The target was Coenzyme PQQ synthesis D from Desulfocurvibacter africanus.

Target sequence: MRLSKRNTVTHPQLSRKEALAYKPVISREVMTERTEAGLVRILYPIAIKPWLAGLAKRLSLKDQKSMLRTLELDAMGSTVWDWLDGHNTVHGLATKLAEHYGLHEREAEVSMSAFLRELGRRGIIGLAR

Starting binder sequence: GVFKFKYVEYPGGFKSDEEFKKAAKELLKKAEKNPEAAFELILLFANNEDEEEAKKIYEKFFA

The predicted pose of the binder on its target:
Amino acid sequence: MRLSKRNTVTHPQLSRKEALAYKPVISREVMTERTEAGLVRILYPIAIKPWLAGLAKRLSLKDQKSMLRTLELDAMGSTVWDWLDGHNTVHGLATKLAEHYGLHEREAEVSMSAFLRELGRRGIIGLAR
Amino acid sequence: GVFKFKYVEYPGGFKSDEEFKKAAKELLKKAEKNPEAAFELILLFANNEDEEEAKKIYEKFFA
Repeated sequence: MRLSKRNTVTHPQLSRKEALAYKPVISREVMTERTEAGLVRILYPIAIKPWLAGLAKRLSLKDQKSMLRTLELDAMGSTVWDWLDGHNTVHGLATKLAEHYGLHEREAEVSMSAFLRELGRRGIIGLAR
Repeated sequence: GVFKFKYVEYPGGFKSDEEFKKAAKELLKKAEKNPEAAFELILLFANNEDEEEAKKIYEKFFA
């Protein structure tokens, strides 16, 4: 009788592998422009705070346009922005980053995941399967 | 440590602190006679993560 199945139990790598398989997609709610140096600026909407929404209603003001913020990326982030086509996985993007800039694969993976998380937190990207 | 992407963030679609300050100054001039301008001024500071200043403006024009 064998008990050699211990390694068939789910490992963190399998869960990590699944998380890395998502494909970032740029939100249709954002607008972009480029600086003279070629850096990407992303204009994205933010939600009005509840106490300000209450004030607008009290003043009988019409609905305000979505409030905007501008996120200006550095050169590396601007390069990655051009790769966000909805077809590259997070893993694939990290591999491209490592090859493009001569980075260690693990460092590129950690940095890419953190960057994409920050874009996701702002609603600039979503993740597709 | 690990390499980090760098970026800069601006409120209201502005490209510099000078643009922000100019917009705030123009809204302040209108705020005495225009409640919508006063509200937009509050929004401008709240979106710049300056909640304290936004509340001061509220107290000045609406309290």

All structures and binding effects described here were computed, and confirming them would take experiments.

With Y to F at position 58, the binder was predicted to hold the target about as firmly as the starting design, which remained the parent sequence. In the binder's third helix, Y58 had rested against target W51 and L55 and formed a hydrogen bond with target R58. Phenylalanine kept the nonpolar contacts without that bond, suggesting that the hydroxyl contributed little.

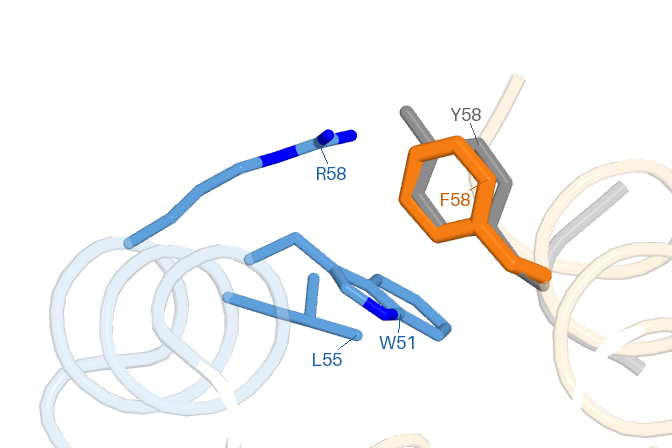
Y to F at binder position 58 is shown with target W51, L55 and R58, with the old side chain gray, the new one orange and the target's residues blue. The close-ups each come from a single predicted structure, whose polar contacts are dashed; only those that persist from model to model count as bonds in the text.

Substituting Y to F at position 7 appeared to have no effect on predicted binding, and the parent sequence was retained. This residue of the binder's strand lay against target L71 and L73, and phenylalanine also reached target F115 and E118. Elsewhere, binder K15 lost its salt bridge to target E33. Either aromatic ring seemed to suit this largely nonpolar patch.

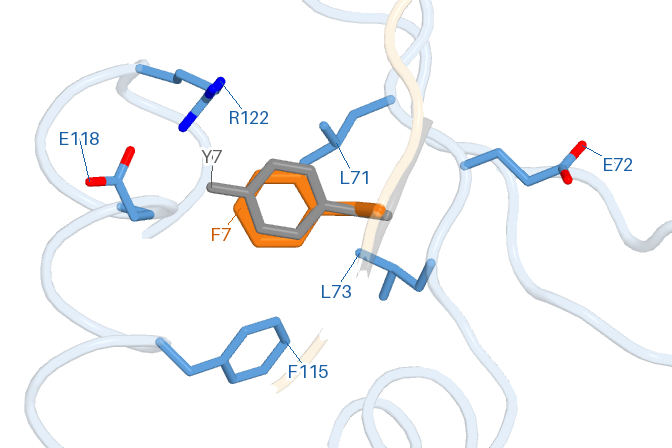
Y to F at binder position 7 is shown with target L71, E72, L73, F115, E118 and R122.

The modelled interaction of the mutant with E to Y at position 9 kept the strength of the parent sequence, and the substitution was not adopted. On the binder's strand, E9 had formed salt bridges with target R69 and R122 and a hydrogen bond with target Y44. Tyrosine gave these up, but stayed against target R69 and L71 and hydrogen-bonded to R69. A negative charge therefore seemed dispensable, despite the basic surroundings.

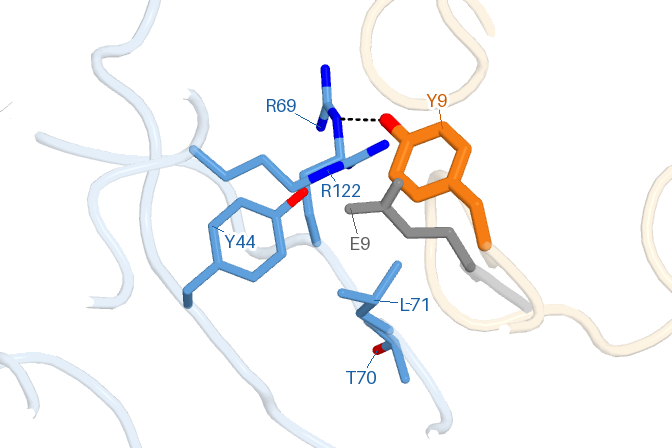
E to Y at binder position 9 is shown with target Y44, R69, T70, L71 and R122.

The mutant combining F to H at position 3, Y to W at position 10 and A to Y at position 54 was predicted to bind about as well as the parent sequence, which stayed in place. Binder H3 lost the phenylalanine's contact with target M76 but kept the backbone hydrogen bond to target S111. Binder W10 preserved the backbone pairing with target T70 and added contacts with T70 and E72, while Y54 touched target W51 as alanine had. Binder E51 lost its contacts with target K49 and W51. Gains and losses may have cancelled.

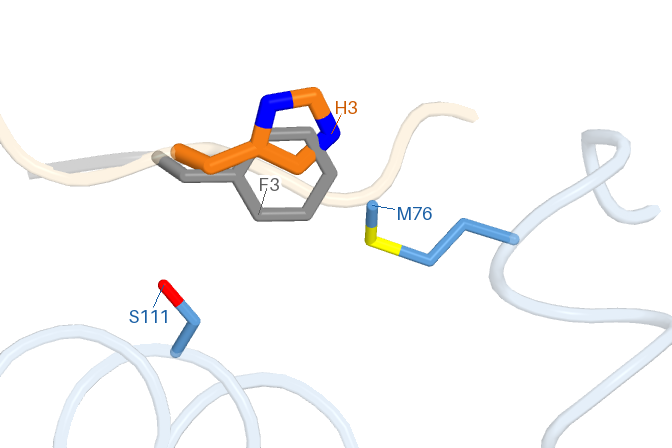
F to H at binder position 3 is shown with target M76 and S111.

With F to H at position 5, G to A at position 12 and A to D at position 46, predicted engagement of the target intensified, and this mutant became the parent sequence. In the loop before the binder's strand, F5 had filled a mostly hydrophobic pocket. Histidine kept contact with target M76 and F115, lost V80 and L97, and formed hydrogen bonds with S111 and the backbone of G77.

Binder A12 retained glycine's backbone pairing with target L68 and added contacts with L68 and R69. In the second helix, A46 had only grazed target K49 and L52, whereas D46 met both and formed a salt bridge with K49. Added packing and charge pairing were plausible sources of the gain, but this mutant could not separate the substitutions.

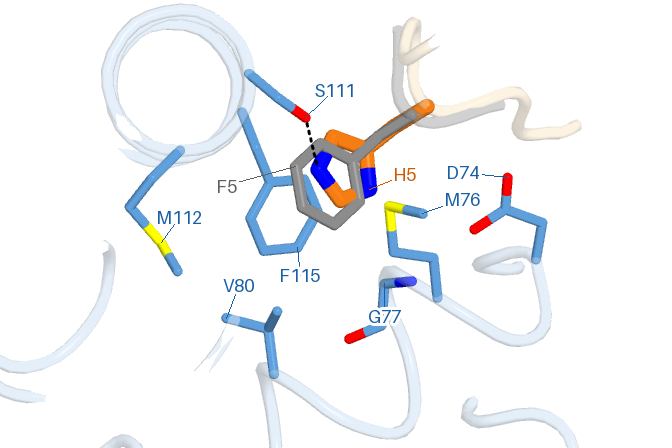
F to H at binder position 5 is shown with target D74, M76, G77, V80, S111, M112 and F115.

The mutant with Y to E at position 10 was predicted to bind far less tightly than the parent sequence and was discarded. In the parent, binder Y10 paired with the backbone of target T70, lay against that residue and hydrogen-bonded to target R41. Glutamate made no lasting contact, the binder moved on the target, and binder A12 lost its pairing with target L68. A negative charge near target E72 may have disfavored the strand pairing.

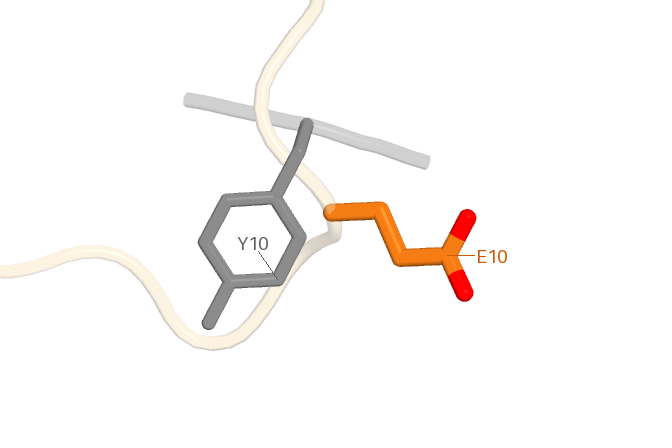
Y to E at binder position 10 is shown with the old binder overlaid on the new pose and no target residue near enough to be drawn.

With N to L at position 47, the binder held the target far less firmly in the prediction, so the parent sequence was kept. In the binder's second helix, N47 had touched target M67 and made side-chain hydrogen bonds to target R69 and the backbone of L68. Leucine kept the backbone bond to R69 and touched target I46, but could not replace the amide's bonds. Binder A12 also lost its pairing with target L68. The amide probably helped secure the helix against the target's strand.

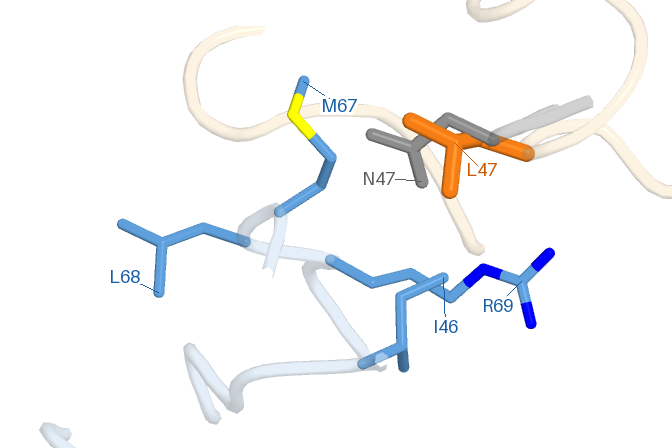
N to L at binder position 47 is shown with target I46, M67, L68 and R69.

Together, Y to M at position 7, L to V at position 43 and K to R at position 55 appeared to impair predicted binding and were not carried forward. Binder M7 still covered target L71 and L73 and reached F115, but lacked the hydrogen bond to target E118 that tyrosine made in this parent. The shorter V43 kept target M67 and lost L52, while R55 touched target W51 as lysine had. Reduced hydrophobic coverage at position 43 was one possible cause, although no mutant isolated it.

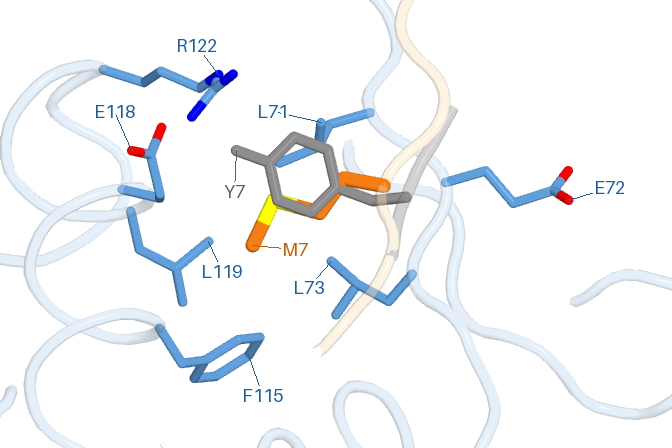
Y to M at binder position 7 is shown with target L71, E72, L73, F115, E118, L119 and R122.

The modelled interaction of the mutant with K to L at position 6, Y to N at position 10 and F to Y at position 39 lost strength against the parent sequence, which was retained. Binder L6 kept the backbone pairing with target D74 and reached G77 and F115. Binder Y39 preserved the phenylalanine's hydrophobic contacts and added a hydrogen bond to the backbone of target L52. Binder N10, however, only brushed target T70, and neighboring E9 lost its contacts with target Y44, R69 and L71. A loosened strand was a likely explanation, though no single substitution could be held responsible.

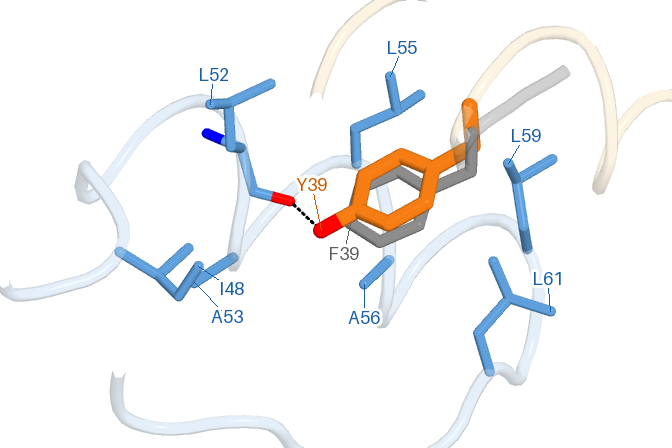
F to Y at binder position 39 is shown with target I48, L52, A53, L55, A56, L59 and L61.

The mutant combining F to I at position 3, E to P at position 9 and P to H at position 11 was a large step backward in predicted binding and was rejected. The binder settled differently, and none of the new residues held a stable contact. Binder F3 had engaged target L103, E107 and S111, E9 had engaged Y44, R69, L71 and R122, and P11 had sat lightly against L68 to T70. Proline lacks a backbone NH and fits poorly within a strand, so P9 may have distorted it, although the other substitutions could also have contributed.

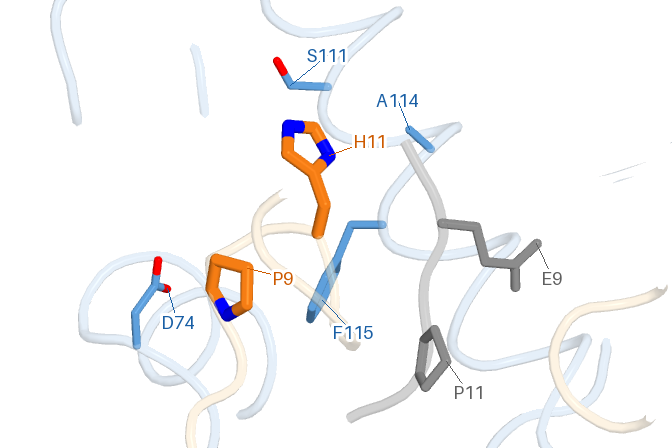
E to P at binder position 9 and P to H at position 11 are shown with target D74, S111, A114 and F115, with the old binder overlaid on the new pose.

Predicted engagement of the target increased with Y to R at position 10, and this mutant became the parent sequence. Arginine gave up the tyrosine's hydrogen bond to target R41 but kept the backbone pairing with target T70 and made a further backbone hydrogen bond to it. Binder F3 also regained contact with target M76. A long, positive side chain may have suited the strand near target E72, although no salt bridge was seen.

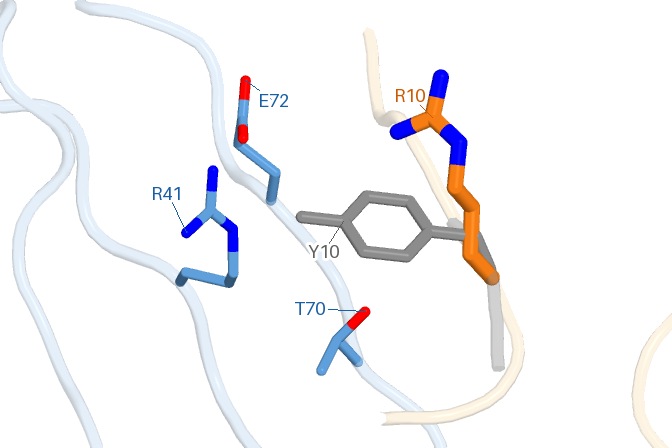
Y to R at binder position 10 is shown with target R41, T70 and E72.

The mutant with R to G at position 10 was computed to bind far less tightly than the parent sequence and was dropped. Glycine lost the hydrogen bonds to target T70 and only skimmed R69. The binder was displaced, and its K6 lost the pairing with target D74. Glycine's flexibility probably destabilized the strand. Across the mutants at this position, the pairing survived with tyrosine, tryptophan and arginine but not with glutamate, asparagine or glycine, suggesting a need for a large side chain without negative charge.

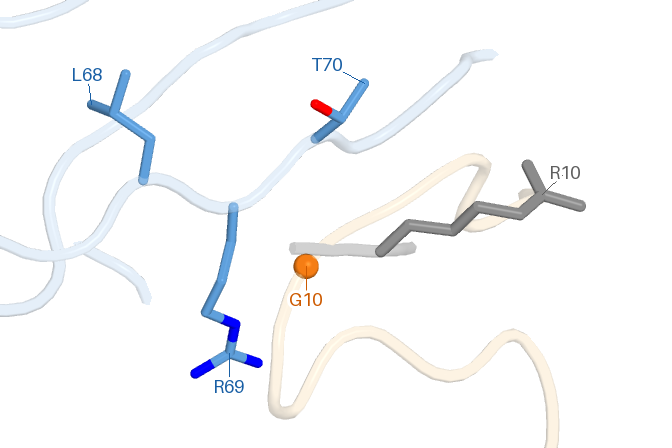
R to G at binder position 10 is shown with target L68, R69 and T70.

With H to F at position 5, the binder was predicted to hold the target more firmly, and this reversion was carried forward in the parent sequence. By this stage, binder H5 touched only target M76 and F115. Phenylalanine also reached G77, V80, L97 and S111, consistent with a pocket that preferred a nonpolar ring. The earlier gain that included H5 had therefore probably come from A12, D46 or both.

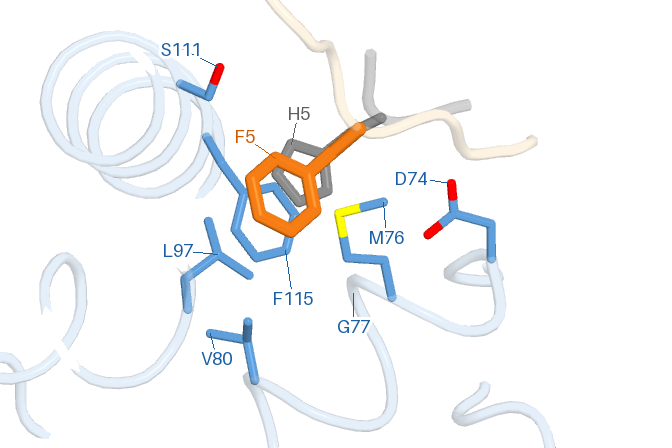
H to F at binder position 5 is shown with target D74, M76, G77, V80, L97, S111 and F115.

In this new parent sequence, N to L at position 47 appeared to impair predicted binding and was not kept. Leucine fitted against target I46, M67, L68 and R69, but again lacked the side-chain hydrogen bonds to R69 and the L68 backbone. The penalty was smaller than before, yet the added packing evidently did not make up for the polar contacts.

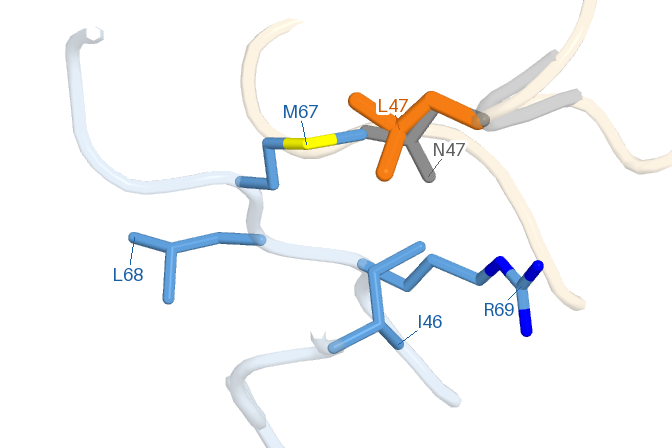
N to L at binder position 47 is shown with target I46, M67, L68 and R69.

The modelled interaction of the mutant with P to D at position 11 was far weaker than that of the parent sequence, which was retained. At the end of the binder's strand, both residues made only marginal contact with target L68, R69 and T70, and the contacts did not explain so large a loss. Proline may have served to restrain the backbone between the paired residues at binder positions 10 and 12.

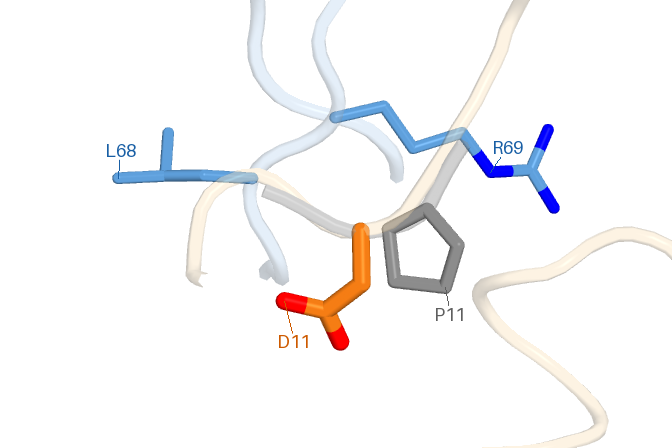
P to D at binder position 11 is shown with target L68 and R69.

The mutant combining L to M at position 43, E to W at position 49 and F to Y at position 62 looked equivalent to the parent sequence in predicted binding and was not adopted. Binder M43 added target I48 to the leucine's contacts with L52 and M67. Binder W49 stayed against target R69 but lost the glutamate's salt bridge, and Y62 covered target L55 and L59 as phenylalanine had. The substitutions were either individually neutral or offset one another.

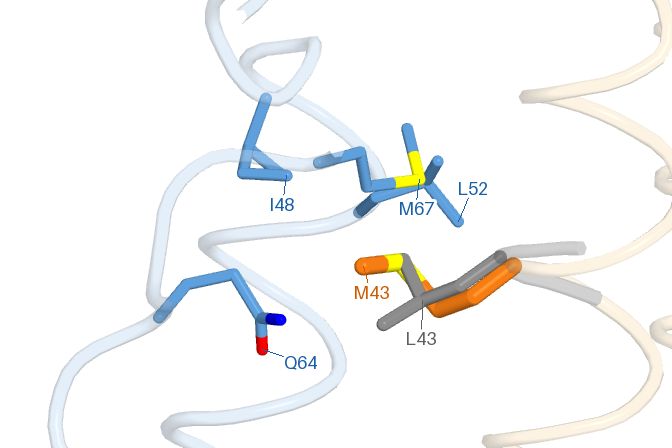
L to M at binder position 43 is shown with target I48, L52, Q64 and M67.

Predicted engagement of the target persisted essentially unchanged with F to Y at position 39, leaving the parent sequence in place. From the binder's second helix, both rings lay against target L52, L55, A56, L59 and L61. Tyrosine's extra hydrogen bond to the L52 backbone brought no evident benefit. This result suggested that the earlier loss involving Y39 had arisen from L6, N10 or both.

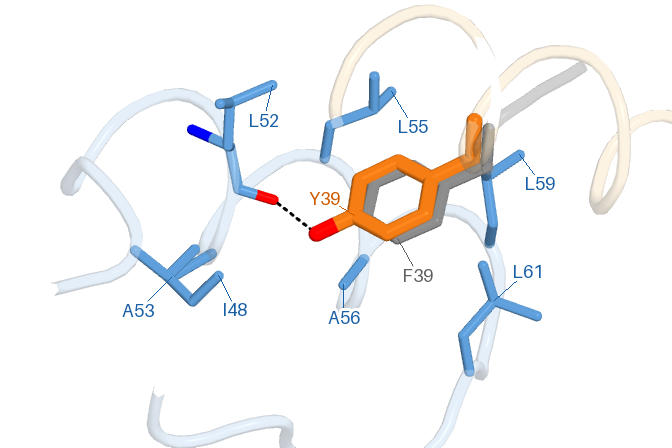
F to Y at binder position 39 is shown with target I48, L52, A53, L55, A56, L59 and L61.

The mutant with V to K at position 2 was expected to bind about as tightly as the parent sequence and was not carried forward. Near the binder's N terminus, valine had touched target V110, whereas lysine only approached target E107 without forming a salt bridge. This peripheral position seemed to contribute little.

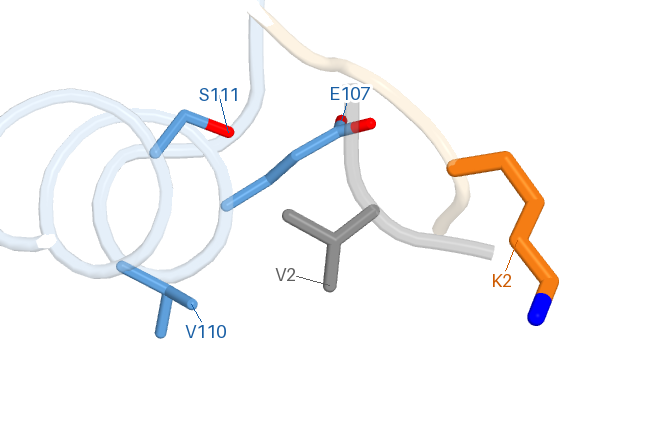
V to K at binder position 2 is shown with target E107, V110 and S111.

With Y to F at position 7, N to L at position 47 and Y to F at position 58, the binder was predicted to hold the target less firmly, and the parent sequence was kept. Binder F7 stayed against target L71 and L73, exchanging F115 for E118, and F58 still covered target W51 and L55. Binder L47 again lacked the amide's hydrogen bonds to target L68 and R69. Because each phenylalanine substitution had been neutral in the starting design and L47 had been harmful alone, L47 was the likely cause.

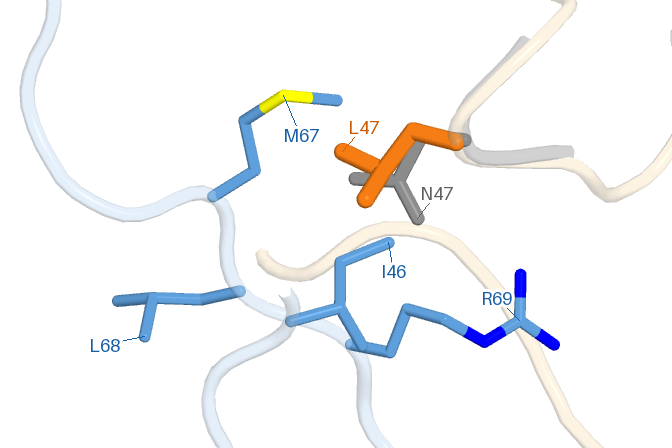
N to L at binder position 47 is shown with target I46, M67, L68 and R69.

The best design overall differed from the start by Y to R at position 10, G to A at position 12 and A to D at position 46. It was predicted to bind far better than the starting design, with a confidently modelled interface.

Final binder sequence: GVFKFKYVERPAGFKSDEEFKKAAKELLKKAEKNPEAAFELILLFDNNEDEEEAKKIYEKFFA

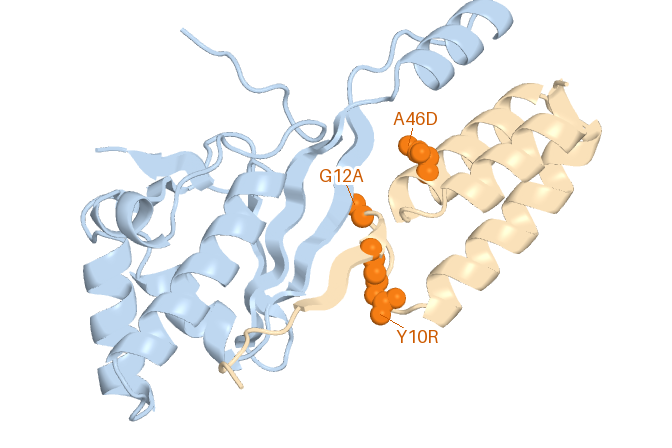
The whole final complex is shown with the target pale blue, the binder pale orange and the side chains that differ from the start as orange spheres.

The predictions favored a binder that paired its backbone at positions 6, 8, 10 and 12 with target D74, E72, T70 and L68. Arginine did best at binder position 10, and proline was much preferred to aspartate at position 11. Alanine at position 12 and aspartate at position 46, facing target K49, were favored as a pair, with their separate contributions unresolved. Position 47 called for asparagine, whose amide bonded to target R69 and the L68 backbone.

Hydrophobic contacts flanked this pairing. The target pocket lined by M76, V80, L97 and F115 favored phenylalanine at binder position 5, and target L71 and L73 accepted either phenylalanine or tyrosine at position 7. The target surface running from W51 to L61 was covered by aromatic residues at binder positions 39, 58 and 62 and by leucine or methionine at position 43, with little apparent regard for ring hydroxyls.

The predictions argued against glutamate or glycine at binder position 10, aspartate at position 11 and leucine at position 47. Proline at position 9, asparagine at position 10 and valine at position 43 were also suspect, although each was tested only alongside other substitutions.